Sequence changes in a nanobody designed against a DUF3846 domain-containing protein

The starting design is a 123-residue nanobody modelled against helices and neighbouring loops of a DUF3846 domain-containing protein. All structures and changes in binding described here are computed predictions, not laboratory measurements.

Target sequence: MYVPCTVSDMSNDSYRALVLRPDGTRETVTIPRDHSELRTLQGIVGGYIEGVYGWTSEDAQAFDVTFMVHSEGKLLNQPVNVQATALWWSFNPGARGVDRLRGVVVVTGGADGEGNTLAVPNQVVEVVERAGE

Starting nanobody: EVKLVESGGGLVQPGGSLRLSCAASGGISSNDIWGWYRQTPGKQRDLVADIDEYGSTDYGDSVKGRFTISRDNTKNTVYLQMNSLKPEDTAVYYCARVDVNPGPGTVDLRMYWGQGTQVTVSS

Predicted starting complex, target first:
């Protein structure tokens, strides 16, 4: 079991992400930073992915939460993910009442200066852990 | 603490109608989303319909055009009107509600489930 923390395990081999499913289940997963990263994310989401974004504070200039979703989820009429949608709206109030997330959602952090995906922030994990069951 | 209680399930013939209700004991969150789910033995729960705090709705493909979700905020209640019922609609139906409440330093996200009500469509 991977221990959650705001600082990565110093290996840079992987990063923590949160998976939220349309049936209300959730889990923390570890995503590899090697050639299989994209394939792993696409496998979880079930297709090509796109990101929508959130901010953990109103002072943040750059997004620091990413919600990865199926790029064609609306066209495929994937079921709305009510838990992920509610969480997204809490970190992106402008989306509230305007758009919904569908299908399996992978939640990660922002990106570093080289474009590498960052681990899901502890603030997001703590919110989900308190809401569980 | 919020408690959800479903009612309105039962036995109905194919082509018939039922109306499910789900009442919450507790305050209404301005950020809440209600959902109706159904589950058959051995399968995962499937989202049937949802409704947000603005009344905007969404439906699963298999029920679109036959089922209608609605809410009455004055009664803390969500409804599922089920028309043109088919045997494949037979399932335990659950309501759920997601409440989002801002808090100091974190977001308080809660998901509540009812205990379920059986719907059986059979001649």

Numbering is sequential along each chain and follows no antibody scheme. Binder Ile33, Leu47, Val98 and Val100 cover a largely nonpolar patch around target Val80, Val82, Ala86 and Trp89. In CDR2, Asp50 and Asp52 form salt bridges with target Arg100, while Val107 and Leu109 of CDR3 rest on target Val127. Each mutant is compared with its parent, the best design so far.

The first mutant is D58G+M111H. Binder Asp58 lies against target Val80 and pairs with target Arg102, while Met111 in CDR3 grazes target Gln83 and Ala131. Predicted binding deteriorates sharply, and the parent stays. The mutant cannot be placed reliably on the target. Losing the salt bridge is a plausible cause, although the histidine may also contribute.

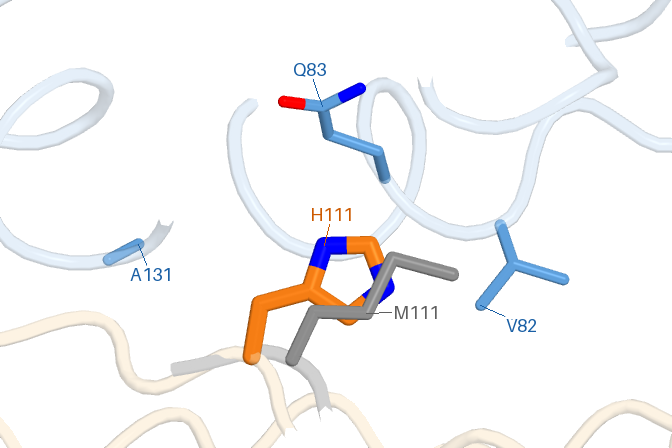
M111H near target Val82, Gln83 and Ala131, with the old side chain gray, the new one orange and target residues blue. These views use one predicted model apiece and draw its polar contacts as dashes; the text goes by what most predictions agree on, which may be fewer bonds.

T57S+V107L changes a CDR2 threonine that skims target Arg100 and a CDR3 valine lying on target Ser90 and Val127. The pair is predicted to enhance affinity, and this mutant becomes the parent. Ser57 remains marginal, but Leu107 meets target Phe91, Val124 and Val127, and binder Asp58 gains contact with target Arg100. The longer leucine probably fits the nonpolar surface between these helices better, though its effect is not isolated.

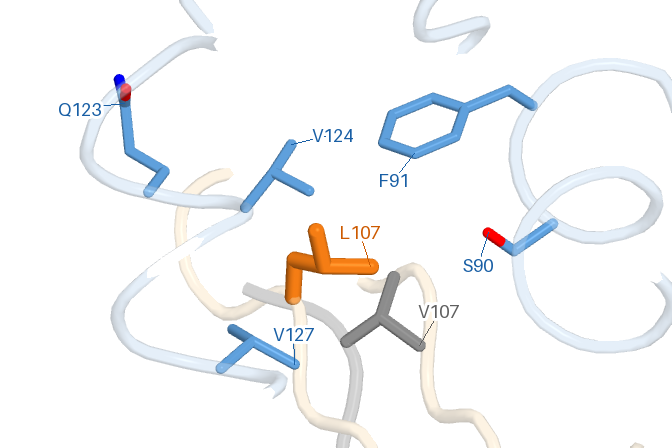
V107L among target Ser90, Phe91, Val124 and Val127.

In V98N+D108I, both changes fall in CDR3, where Val98 rests on target Gln83 and Ala86 and Asp108 only brushes target Val127. The expected effect on affinity is strongly detrimental, and neither change is kept. No dependable binding arrangement emerges. An amide may be costly to bury where valine sat, but replacing the aspartate could also disturb the loop.

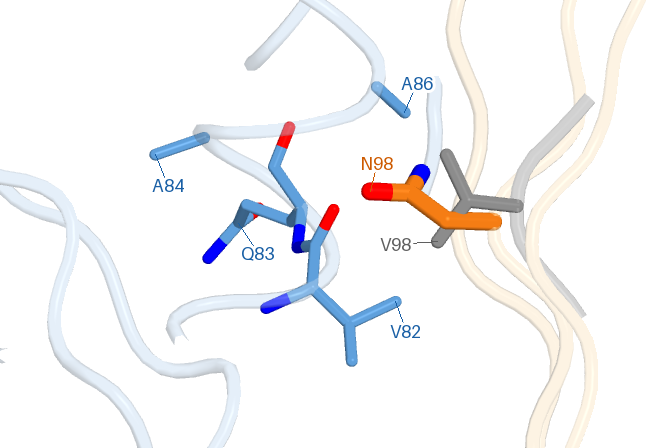
V98N laid onto the parent's pose, beside target Val82, Gln83 and Ala86.

V98Q+D108M replaces the same valine, over target Gln83 and Ala86, and the same aspartate, near target Val127. Relative to the parent, this mutant shows a large predicted loss of affinity and is dropped. Its placement is again uncertain. Both mutants combine an amide at position 98 with loss of charge at 108, so the two explanations remain entangled.

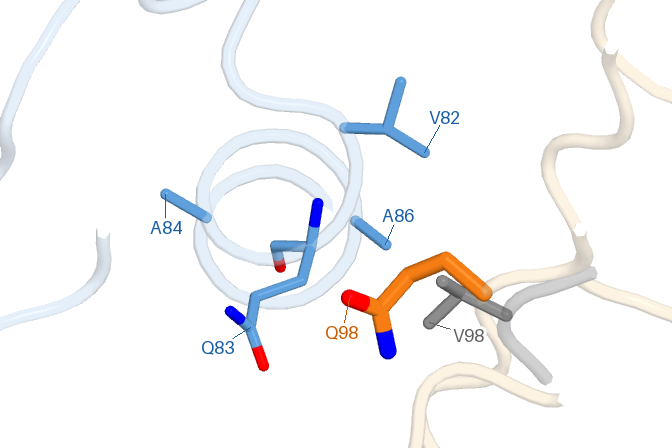
V98Q superimposed on the parent's pose, with target Val82, Gln83 and Ala86.

N31T+L107W alters Asn31 in CDR1, which scarcely reaches target Arg96, and the leucine seated on target Phe91, Val124 and Val127. The mutant ranks below the parent for predicted binding and is set aside. Thr31 now contacts target Arg96. Trp107 lies on target Ser90 and Phe91 and makes a backbone hydrogen bond to target Arg130, but gives up both valines, and binder Leu109 loses its packing on target Ala131. The indole may be too bulky for the space leucine occupies.

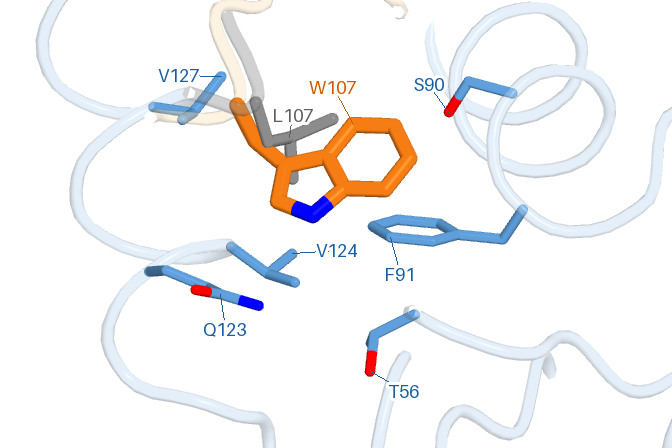
L107W with target Ser90, Phe91, Val124 and Val127.

S57T+L109F restores threonine at the fringe of target Arg100 and replaces a CDR3 leucine touching target Leu87, Val127 and Ala131. Modelled binding holds about steady, so the parent is retained. Phe109 keeps the leucine's partners and adds target Gln83 and Val128, while binder Asp58 loses contact with target Arg100. The two changes may offset each other, or each may matter little.

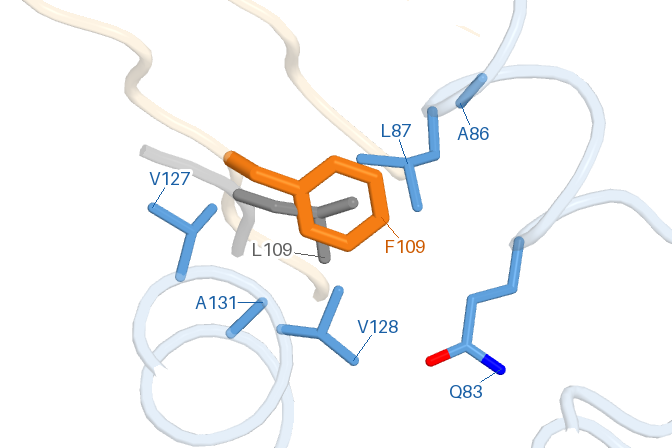
L109F beside target Gln83, Leu87, Val127, Val128 and Ala131.

R110G+M111Q lies toward the end of CDR3. Arg110 has only glancing contact with target Ala131, whereas Met111 shares a backbone hydrogen bond with that alanine and leans on target Gln83. The changes are predicted to raise affinity, and both are carried forward. Gln111 hydrogen bonds to the backbone of target Gly24, binder Val98 reaches target Val82, and framework Trp113 settles against target Glu133, bonding to its backbone. The new amide and glycine's flexibility may together let this segment seat more closely.

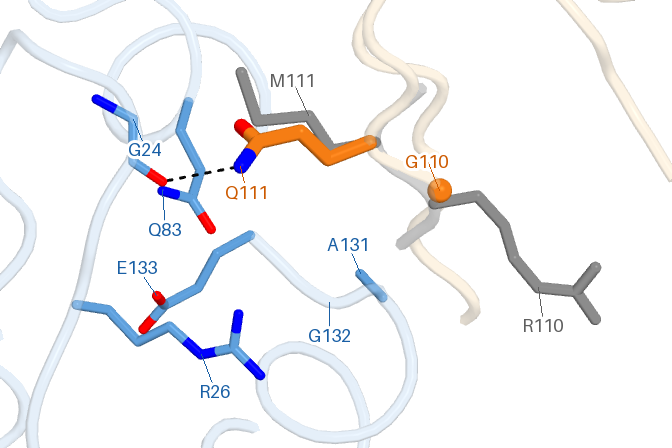
R110G+M111Q near target Gly24, Gln83, Ala131 and Glu133.

D50E+L109F changes the aspartate that touches target Val82 and pairs with target Arg100, along with the leucine on target Leu87, Val127 and Ala131. The computed effect on affinity is beneficial, making this mutant the parent. Glu50 keeps the salt bridge and also reaches target Val80. Phe109 again adds target Gln83 and Val128, while binder Gln111 comes off that glutamine. Since the earlier mutant with L109F brought no gain, the longer acid is the likelier contributor, although the backgrounds differ.

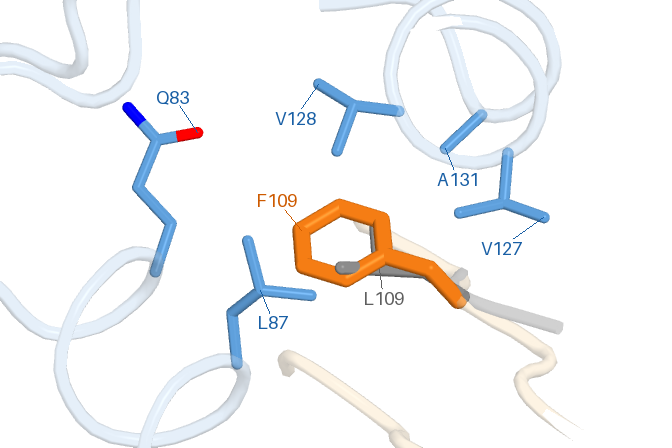
L109F among target Gln83, Leu87, Val127, Val128 and Ala131.

S30D+N31V changes two CDR1 residues with no consistent target contact in the parent. The mutant shows essentially no change in predicted affinity and is not adopted. Asp30 forms a salt bridge and a backbone hydrogen bond with target Arg96, to which binder Tyr54 also bonds, and Val31 meets target Ala86, Trp89, Ser90 and Arg96. The contacts do not explain why this richer interface fares no better.

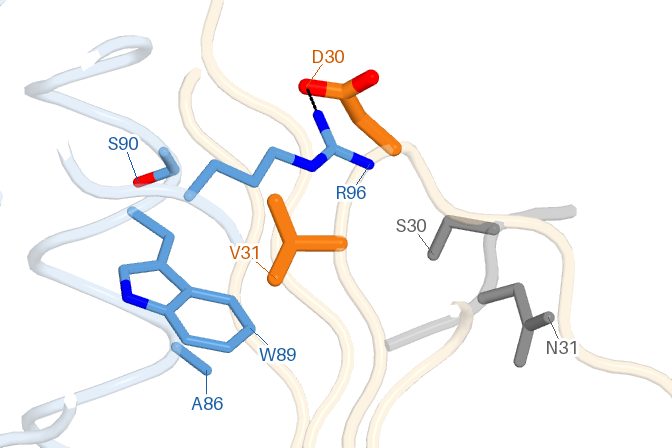
S30D+N31V with target Ala86, Trp89, Ser90 and Arg96, the parent laid onto the mutant's pose.

S30D+E50D replaces the unengaged serine and shortens the glutamate spanning target Val80, Val82 and Arg100. This mutant ranks lower than the parent for modelled binding and is discarded. Asp30 finds no lasting partner this time. Asp50 retains both valines and the salt bridge but no longer lies closely against target Arg100, suggesting that glutamate's extra methylene improves the fit around the charge pair.

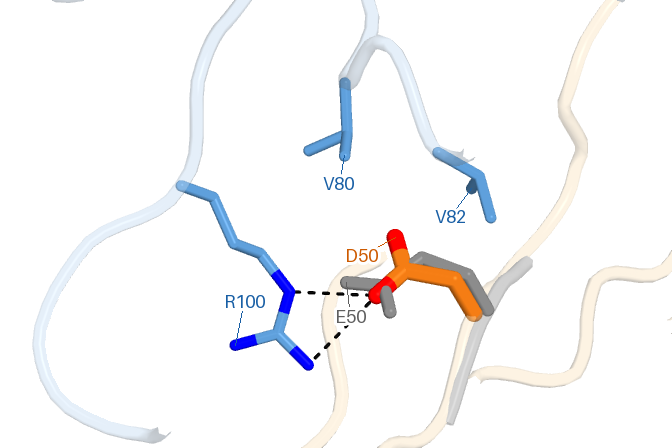
E50D beside target Val80, Val82 and Arg100.

In Y54I+G105S, the original CDR2 tyrosine covers target Arg96 and Gly97, and the CDR3 glycine just reaches target Thr56. Predicted binding stays about level, and the parent remains. Neither new residue holds a steady contact with the target, so the tyrosine's packing on this loop appears to contribute little.

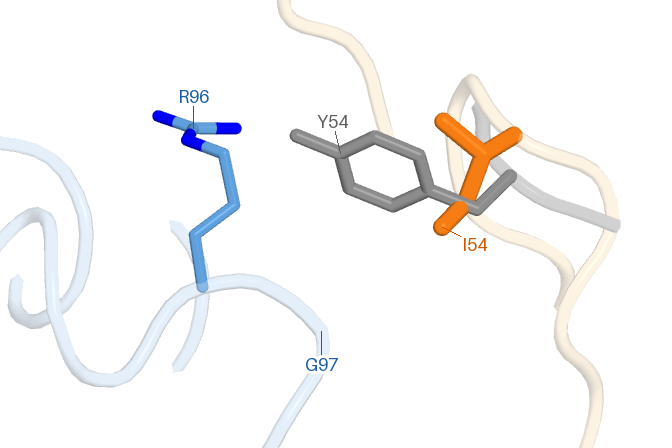
Y54I next to target Arg96 and Gly97.

D32I+V98W changes a CDR1 aspartate without a regular target partner and the valine on target Val82, Gln83 and Ala86. The pair is predicted to roughly preserve affinity and is not carried forward. Ile32 stays unengaged, while Trp98 keeps the valine's partners. Binder Phe109 and Gln111 gain target Ala86 and Gln83, respectively, but binder Trp113 leaves target Glu133. Position 98 seems to accept a large nonpolar group, with gains and losses nearby perhaps balancing.

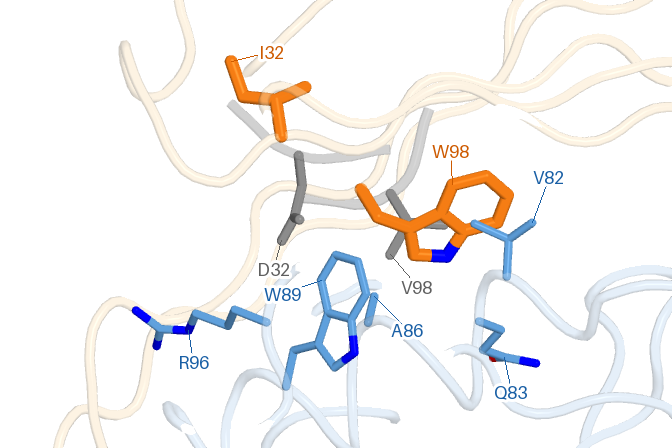
D32I+V98W with target Val82, Gln83, Ala86, Trp89 and Arg96.

V100N+Q111L replaces the CDR3 valine on target Ala86 and the glutamine bonded to target Gly24. The predicted effect on affinity is severely detrimental, and the parent stands. The nanobody shifts, leaving Asn100 barely within reach of target Arg96 and Leu111 on target Val82 and Gln83. Despite new contacts elsewhere, binder Ile33 loses target Val82 and Ala86, and framework Arg45 loses its hydrogen bond to target Asp23. A polar group on the nonpolar patch, the missing bond from position 111, or both could be responsible.

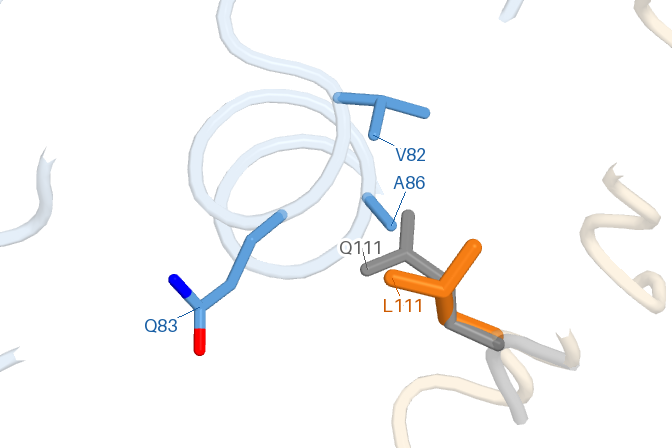
Q111L near target Val82, Gln83 and Ala86, with the parent laid onto the mutant's pose.

E50Q+V100M changes the glutamate paired with target Arg100 and the valine over target Ala86. Compared with the parent, the mutant shows a large loss of computed affinity and is rejected. Gln50 still touches target Val80 and Val82 but forms no salt bridge. Met100 reaches target Ala86 and Trp89, while binder Trp113 parts from target Glu133. Removing the charge is the likeliest cause, though methionine's bulk cannot be excluded.

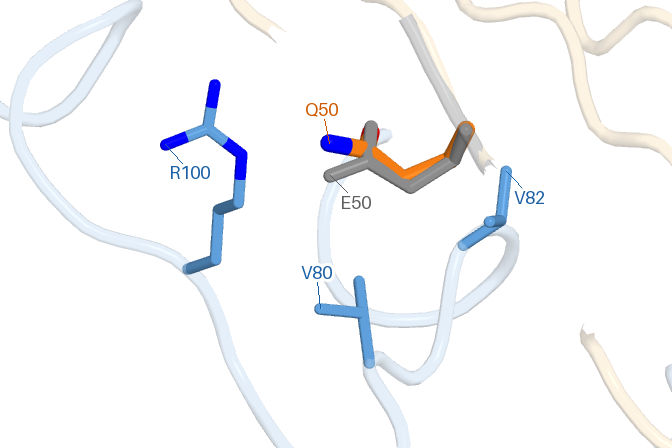
E50Q with target Val80, Val82 and Arg100.

E50D+V98S shortens the acid lying against target Arg100 and replaces the valine on target Val82, Gln83 and Ala86. The mutant ranks below the parent for expected binding and is not kept. Asp50 again holds the salt bridge without the close packing, Ser98 only skims the valine's partners, and the hydrogen bonds to target Gly24 and Glu133 disappear. Both smaller side chains may loosen the fit, but the serine's share is unclear.

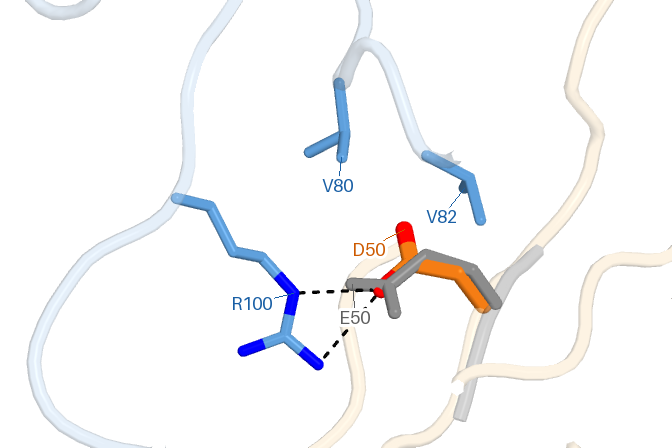
E50D near target Val80, Val82 and Arg100.

E50D+G110A alters the glutamate across target Val80, Val82 and Arg100 and the glycine at the edge of target Ala131. Predicted binding weakens, leaving the parent in place. Asp50 keeps the salt bridge but packs only against target Val82, Ala110 remains peripheral, and binder Trp113 loses target Glu133. Every mutant carrying E50D falls behind, whatever its second change, which points to the shorter acid as a shared cause.

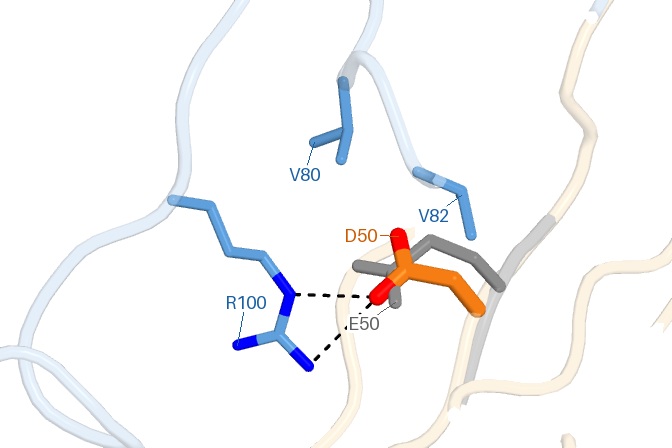
E50D alongside target Val80, Val82 and Arg100.

The best design overall carries D50E+T57S+V107L+L109F+R110G+M111Q. It is predicted to bind far better than the starting nanobody, and its interface is modelled with confidence.

Final nanobody: EVKLVESGGGLVQPGGSLRLSCAASGGISSNDIWGWYRQTPGKQRDLVAEIDEYGSSDYGDSVKGRFTISRDNTKNTVYLQMNSLKPEDTAVYYCARVDVNPGPGTLDFGQYWGQGTQVTVSS

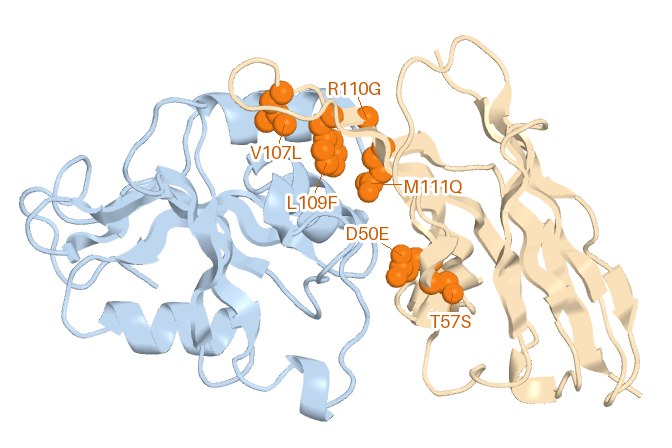
The final complex, with the target pale blue, the binder pale orange and side chains that differ from the start as orange spheres.

The predictions favor a binder that meets the target's Arg100 and Arg102 with acids and its helices with nonpolar side chains. Glutamate at binder position 50 has the best support, combining a salt bridge with close packing, alongside Asp52 and Asp58. Binder Ile33, Leu47, Val98 and Val100 cover the patch around target Val82 and Ala86. Leucine at 107 suits target Phe91, Val124 and Val127, with phenylalanine or leucine nearby at 109. Gly110 and Gln111 are favored as a pair, bringing hydrogen bonds to the target backbone.

The predictions disfavor shortening or neutralizing binder Glu50. With less certainty, because the changes came in pairs, they also disfavor glycine at 58, polar residues at 98 or 100, tryptophan at 107, nonpolar replacements for Asp108, and histidine or leucine at 111. Extra contacts around target Arg96 bring no clear predicted gain.